The starting design is a 90-residue minibinder that lies against a largely helical target, a YlbF family regulator from a Lachnospiraceae bacterium. All the structures and binding outcomes described here come from computation, and none has been measured.

Target sequence: MSSIQKSTEDLIESVKSGAAYRRYRKCEKALKKYPGLSEKLDKLRGDIYRLYDGSNSEELLENTEELQRMYQEMHKIPEVNAYLEAETELILQVRNIYRRLVGEVGIEPPDM

Starting binder sequence: SDKARIKKLVDKIVDVTLKILLKRFRGEATEEEIKEAKEELKKYVEELAKVKGVPPGQLELFRFIAEHIDNEEKLIKIYAALVTFERYNF

The predicted pose of the binder on its target:
Amino acid sequence: MSSIQKSTEDLIESVKSGAAYRRYRKCEKALKKYPGLSEKLDKLRGDIYRLYDGSNSEELLENTEELQRMYQEMHKIPEVNAYLEAETELILQVRNIYRRLVGEVGIEPPDM
Amino acid sequence: SDKARIKKLVDKIVDVTLKILLKRFRGEATEEEIKEAKEELKKYVEELAKVKGVPPGQLELFRFIAEHIDNEEKLIKIYAALVTFERYNF
């Protein structure tokens, strides 16, 4: 195993043993108490992505008001809010790791 | 290069948005912090709109975020769009 491979595995283990990851996993499990909710969130994310990826369709645009009502209902579920908070924190942690790495090795895009 | 400029602006927009969303989800965002985030996002989106080669859908997404970041009813939609964008663009 290369030195880089070992260090990468150690980093992954550190992330997974950290508070942000453990809270994310706890919230993910709690979300499963609501049948179909994870699938609904995945569908919602996919529909929004297709709208903004340039794959716009009249169907997605016509469904905007229905999507808004679904969002309002979902955020009133405490487990959804906790999950979104925990996911956001973990994403920020991973983004910081990436930013530090590319910055320290000098491959970050130049500043504007 | 235009690609490097797009990447830097998009990274700034994503970072500002995620940080204010985290505070909003925690109930810790002040009105002033939300206002400041909105103005910062509008500035970055305006700069991004001047760069050639930005996919129109991405620009529409970031305009939507900047316009609605202070609207509590749209926070989950903003979050879902941003996390999905991150998943497919990093």

Most of the binder's contacts come from its first and fourth helices. On helix 1, Leu18, Leu22 and Phe25 cover the target's stretch from Leu84 to Leu92. Salt bridges flank them: binder Asp11 and Asp15 pair with target Arg95, Asp15 also with Arg99, and binder Arg26 with target Glu85 and Glu89. Helix 4 lies across the target's Arg45, Ile48, Tyr49, His75, Leu84 and Ile91, while helix 3 reaches its Tyr52.

Each candidate is built from the best design so far, called the reference, and compared with it. At the outset, the reference is the starting design.

## Candidate 1: R5A+V83L

For the R5A+V83L variant, we'd expect binding on par with the reference's. Binder position 5, in helix 1, has no stable contact as either arginine or alanine. On helix 4, Val83 rests against target Ile91, whereas the longer leucine only grazes Arg45, Glu87 and Ile91. Binder Tyr79 also loses its packing against target Glu87. The extra carbon seems to buy no closer fit, and neither substitution is kept.

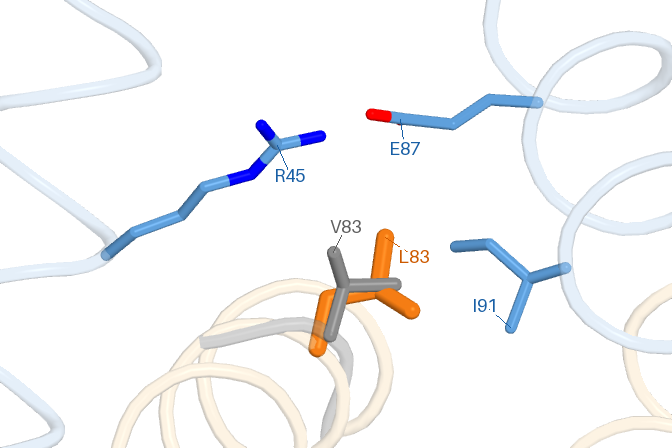
V83L beside target Arg45, Glu87 and Ile91, with the old side chain in gray, the new one in orange and the target's residues in blue. Throughout, dashed lines are the polar contacts of just the one model drawn; the text goes by what most predictions agree on, which may be fewer bonds.

## Candidate 2: D15Q

If D15Q is applied, predicted binding stays flat. Binder Asp15 forms salt bridges with target Arg95 and Arg99. Glutamine gives up the charge but hydrogen-bonds to Arg95 and Asn96 and lies against Arg99. One set of polar interactions apparently compensates for the other. The reference keeps Asp15.

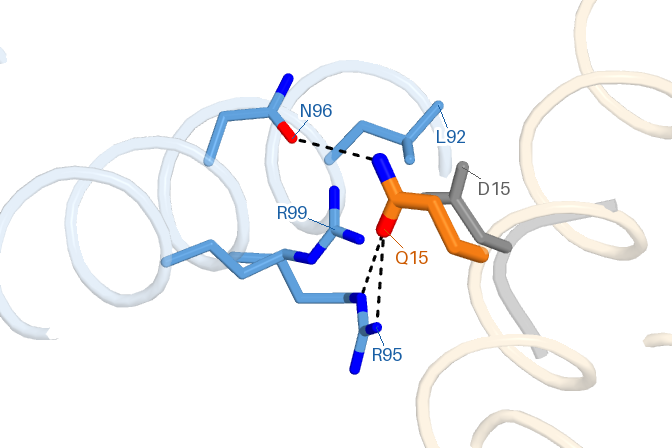
D15Q with target Leu92, Arg95, Asn96 and Arg99.

## Candidate 3: R5S

With R5S, the computed result is parity with the reference. Binder Arg5 has no lasting partner, while serine meets Met112, the target's last residue. Chain ends are often mobile, which may be why this contact is worth so little. Arg5 stays.

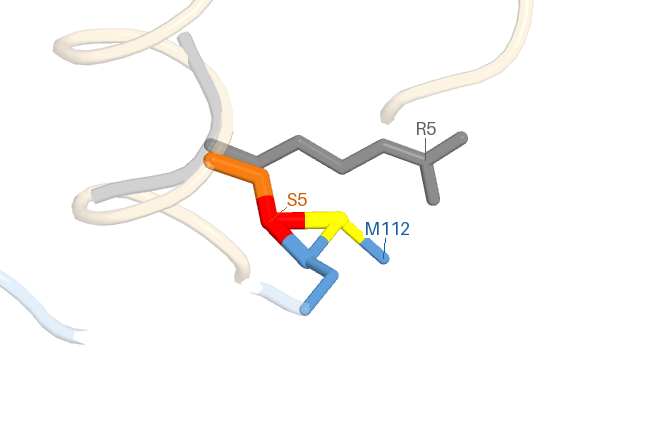
R5S with target Met112.

## Candidate 4: Y79H

Versus the reference, the Y79H variant is predicted to be the stronger binder. Tyr79, on binder helix 4, leans on target Leu84 and Glu87 and hydrogen-bonds to Glu87. Histidine retains the Leu84 contact but bonds to Thr88 instead. Nearby, binder Ala80 gains contact with target Tyr71, and binder Ala81 moves from target Ile48 to Tyr52.

Histidine offers a shorter ring that can still donate or accept a hydrogen bond. It plausibly suits the spacing of Leu84 and Thr88 and lets the helix settle differently. This candidate becomes the reference.

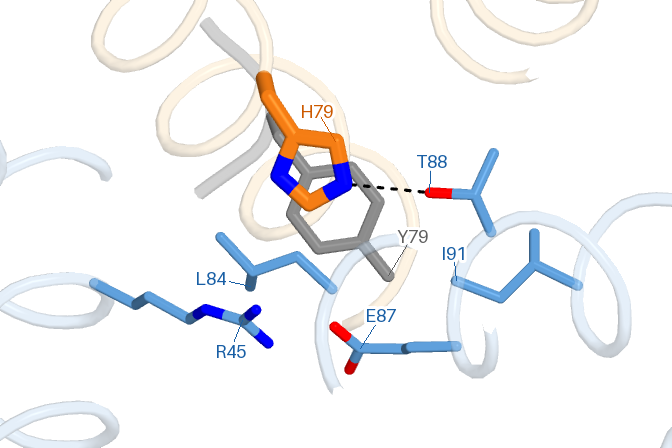
Y79H with target Arg45, Leu84, Glu87, Thr88 and Ile91.

## Candidate 5: S1H

Once S1H is introduced, the binder is modelled to bind as before. Its N-terminal serine only brushes Pro110, Asp111 and Met112 in the target's tail, and histidine finds no consistent contact. Little seems to depend on this meeting of chain ends, so Ser1 remains.

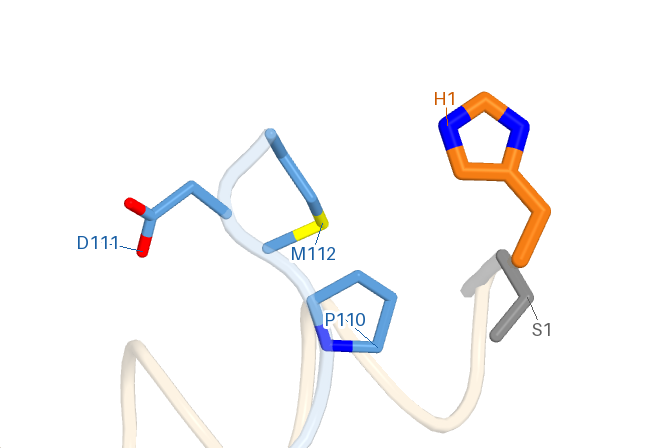
S1H with target Pro110, Asp111 and Met112.

## Candidate 6: G57E

With G57E included, the binder is expected to track the reference closely. Gly57, in binder helix 3, skims target Tyr52, and glutamate reaches both Tyr52 and Asp53. The added contact brings an acid next to another acid, which could offset any benefit. The substitution is set aside.

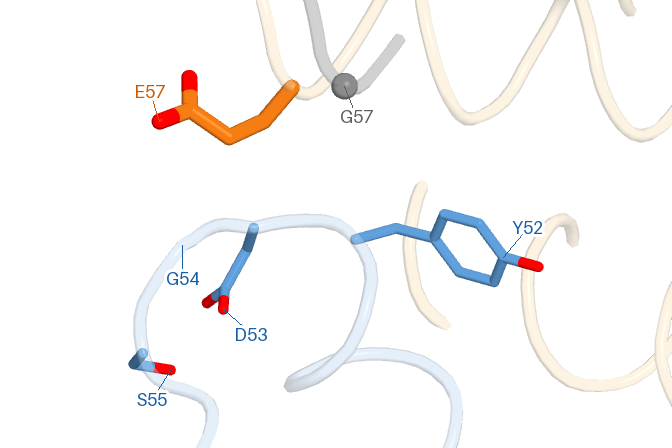
G57E with target Tyr52, Asp53, Gly54 and Ser55.

## Candidate 7: K77I+E86W

For the K77I+E86W variant, we'd expect stronger binding than the reference's. Both positions lie on binder helix 4. Lys77 makes only glancing contact with target Thr64 and Gln68, whereas isoleucine nestles against the hydrophobic Ile48 and Leu67. Glu86 forms a salt bridge with target Arg95; tryptophan forfeits it but lies against both Arg95 and Ile91. Binder Phe90, meanwhile, loses contact with target Val94 and Arg95.

The likely explanation is better burial of nonpolar surface. Isoleucine matches its aliphatic neighbours, and an indole ring can cover both an isoleucine and the long side chain of an arginine. Because the substitutions arrive together, neither can be given the credit alone. Both enter the new reference.

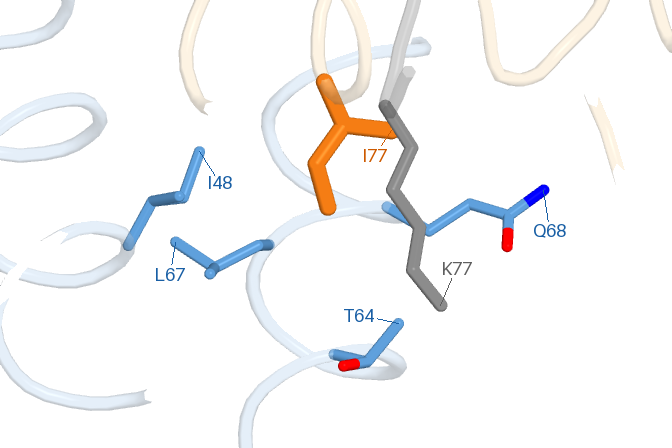
K77I with target Ile48, Thr64, Leu67 and Gln68.

## Candidate 8: E60A

If E60A is applied, computed binding holds level. In the current reference, Glu60 of binder helix 3 is only just in reach of target Tyr52, and alanine sits against Ser57 instead. Neither the acid's charge nor its length appears important here. Glu60 is retained.

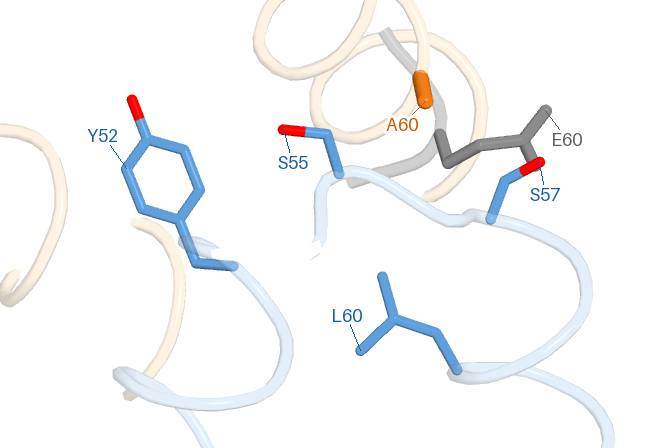
E60A with target Tyr52, Ser55, Ser57 and Leu60.

## Candidate 9: E72D

For E72D, the prediction is again parity with the reference. Binder Glu72, in helix 4, has a backbone hydrogen bond with target Tyr71, while the shorter aspartate makes no persistent contact. That bond evidently contributes little, and the reference is unchanged.

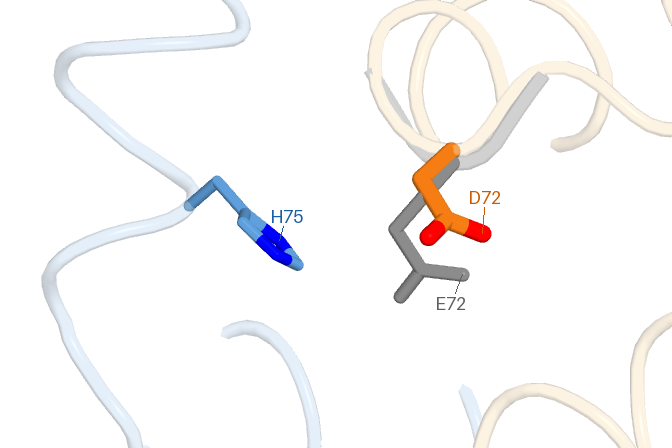
E72D with target His75.

## Candidate 10: E73H

Versus the reference, the E73H variant is probably an equally good binder, by computation. Binder Glu73 hovers near target Gln68, Tyr71 and Gln72. Histidine gains a backbone hydrogen bond with Gln68, but an exposed bond often just replaces one with water, which could explain the tie. Glu73 stays.

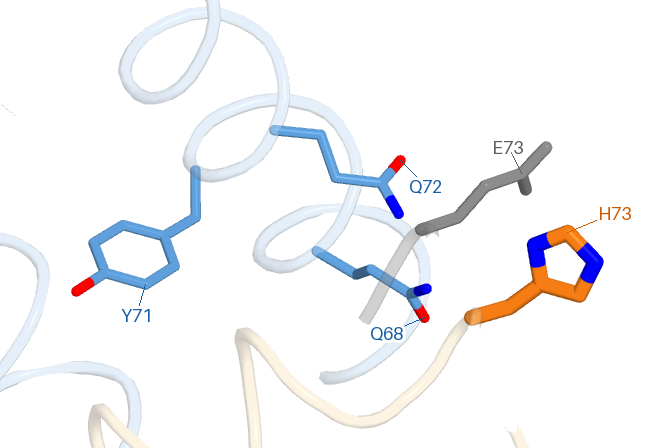
E73H with target Gln68, Tyr71 and Gln72.

## Candidate 11: H79I+T84E

Once H79I+T84E is introduced, the binder is predicted to hold the target more loosely. Isoleucine at binder position 79 still touches target Leu84 but cannot make histidine's hydrogen bond to Thr88. Glutamate at position 84 contacts target Arg45 and Tyr49, just as threonine does, and forms no salt bridge with the arginine. Binder Lys74 gains a hydrogen bond to target Gln68.

The missing Thr88 bond may be the cost, or it may be the placement of an unpaired charge in the interface. This pair cannot separate the two, and both substitutions are dropped.

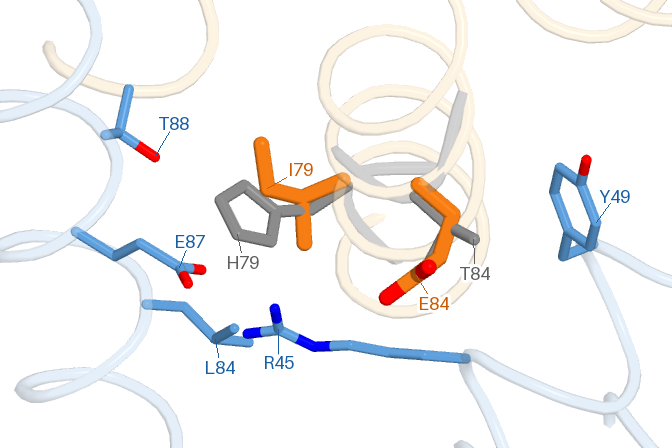
H79I+T84E with target Arg45, Tyr49, Leu84, Glu87 and Thr88.

## Candidate 12: E73D

With E73D in place, the binder is expected to match the reference. Shortening the acid reduces its faint contacts with target Gln68, Tyr71 and Gln72 to Gln72 alone. Glutamate, histidine and aspartate all fare alike, suggesting a tolerant position. The reference keeps glutamate.

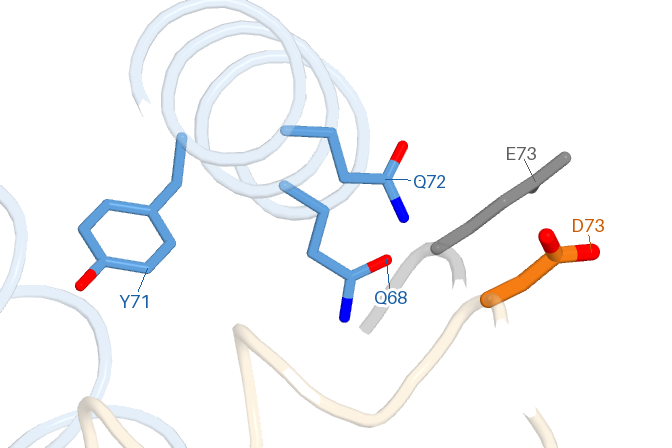
E73D with target Gln68, Tyr71 and Gln72.

## Candidate 13: L18N+K19R

For the L18N+K19R variant, we'd expect much weaker binding than the reference's. Leu18, on binder helix 1, sits against target Thr88 and Leu92. Asparagine touches the same residues but presents a polar amide to them. Next door, Lys19 also rests on Leu92, which arginine scarcely reaches. Binder His79 gains a hydrogen bond to the backbone of target Leu84.

The same partners need not mean the same quality of contact: an amide must shed water to lie against a leucine and gets little in return. That is a plausible cause, though K19R may share responsibility. Neither substitution is carried forward.

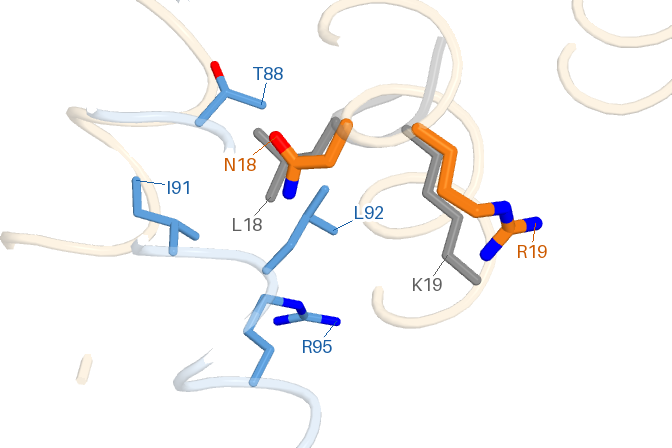
L18N+K19R with target Thr88, Ile91, Leu92 and Arg95.

## Candidate 14: N89G

If N89G is applied, predicted binding goes up. Position 89 lies in the binder's C-terminal loop, and both asparagine and glycine only graze target Tyr49, so the local contacts do not explain the gain.

The differences appear elsewhere. Binder Phe25 gains packing against target Asn81, binder Phe64 meets target Leu61, and binder Glu72 forms a backbone hydrogen bond with target His75. Glycine's backbone freedom may allow the whole binder to seat better, although that is conjecture. This candidate becomes the reference.

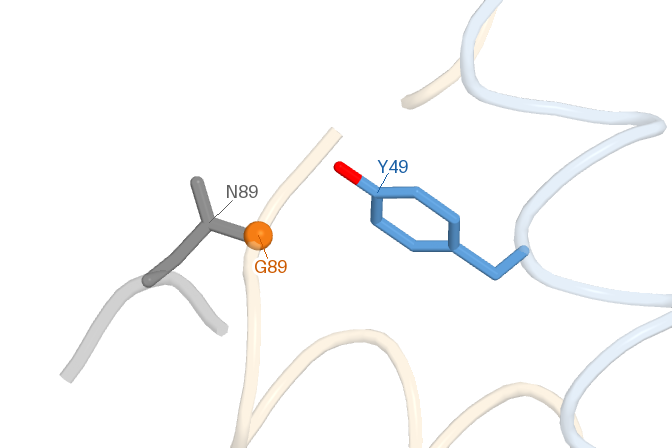
N89G with target Tyr49.

## Candidate 15: A80Y

With A80Y, the computed result is a loss relative to the reference. Ala80, on binder helix 4, fits against target Leu44. Tyrosine reaches Leu41, Arg45, Ile48 and Leu84. Binder Thr84 and Tyr88 also gain contact with target Arg45, and binder His79 bonds to the backbone of target Leu84.

However, binder Phe25 loses its packing against target Asn81, and binder Phe64 comes away from target Leu61 and Thr64. The large ring may act as a wedge, gaining local contact while disturbing the wider fit. Ala80 is retained.

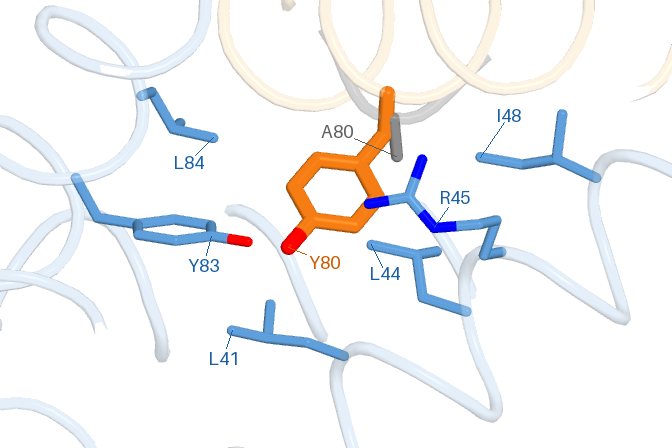
A80Y with target Leu41, Leu44, Arg45, Ile48, Tyr83 and Leu84.

## Candidate 16: L18Q

Versus the reference, the L18Q variant is predicted to be a far weaker binder. Glutamine abandons leucine's contacts with target Thr88 and Leu92 and hydrogen-bonds to Arg95. Other helix 1 interactions go too: binder Asp11 with target Arg99, Lys19 with Leu92, and Phe25 with Asn81. New contacts from binder Gln58 to target Tyr52 and binder Glu73 to target Gln72 do not make up for them.

Here position 18 changes alone. Both amides tried there accompany large predicted losses, suggesting that the leucine is a hydrophobic anchor for helix 1. It stays.

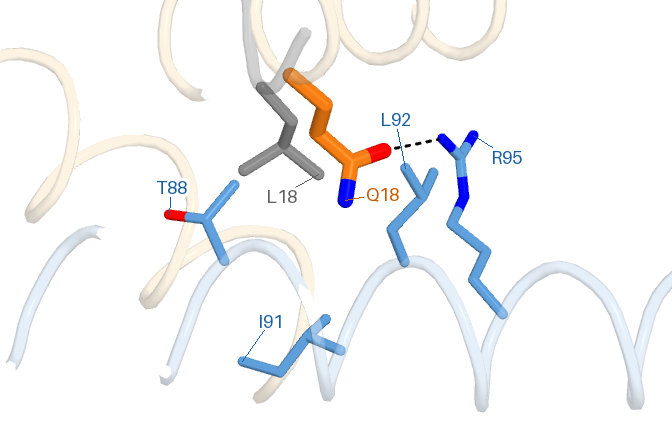
L18Q with target Thr88, Ile91, Leu92 and Arg95.

## The final design

The best design overall is candidate 14, which carries K77I+Y79H+E86W+N89G. It is predicted to bind far better than the starting design, and its interface is modelled with confidence.

Final binder sequence: SDKARIKKLVDKIVDVTLKILLKRFRGEATEEEIKEAKEELKKYVEELAKVKGVPPGQLELFRFIAEHIDNEEKLIIIHAALVTFWRYGF

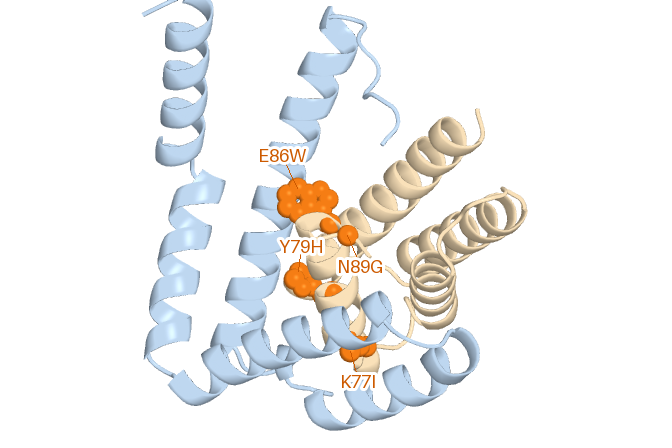
The whole final complex, with the target in pale blue, the binder in pale orange and the side chains that differ from the start as orange spheres.

## What this target wants from a binder

On binder helix 1, the predictions favor a hydrophobic side chain at position 18, where leucine covers target Thr88 and Leu92. Leu22 and Phe25 extend that surface, and Asp11 and Arg26 supply flanking salt bridges, though these residues are never varied. Position 15, facing target Arg95 and Arg99, accepts either aspartate or glutamine.

On helix 4, they favor a compact polar ring at position 79, with histidine touching target Leu84 and bonding to Thr88, and a small residue at position 80, against target Leu44. Isoleucine at 77 and tryptophan at 86 are favored as a pair, covering the target's Ile48 and Leu67 at one site and Ile91 and Arg95 at the other. Glycine is preferred to asparagine at position 89, for reasons that remain uncertain.

The predictions argue against an amide at position 18, a bulky ring at 80, and isoleucine at 79 combined with glutamate at 84. The substitutions tried at binder positions 1, 5, 57, 60, 72, 73 and 83 leave predicted binding about level. Added contacts alone are a poor guide with this target: what the predictions appear to reward is a side chain that matches its patch in both size and polarity.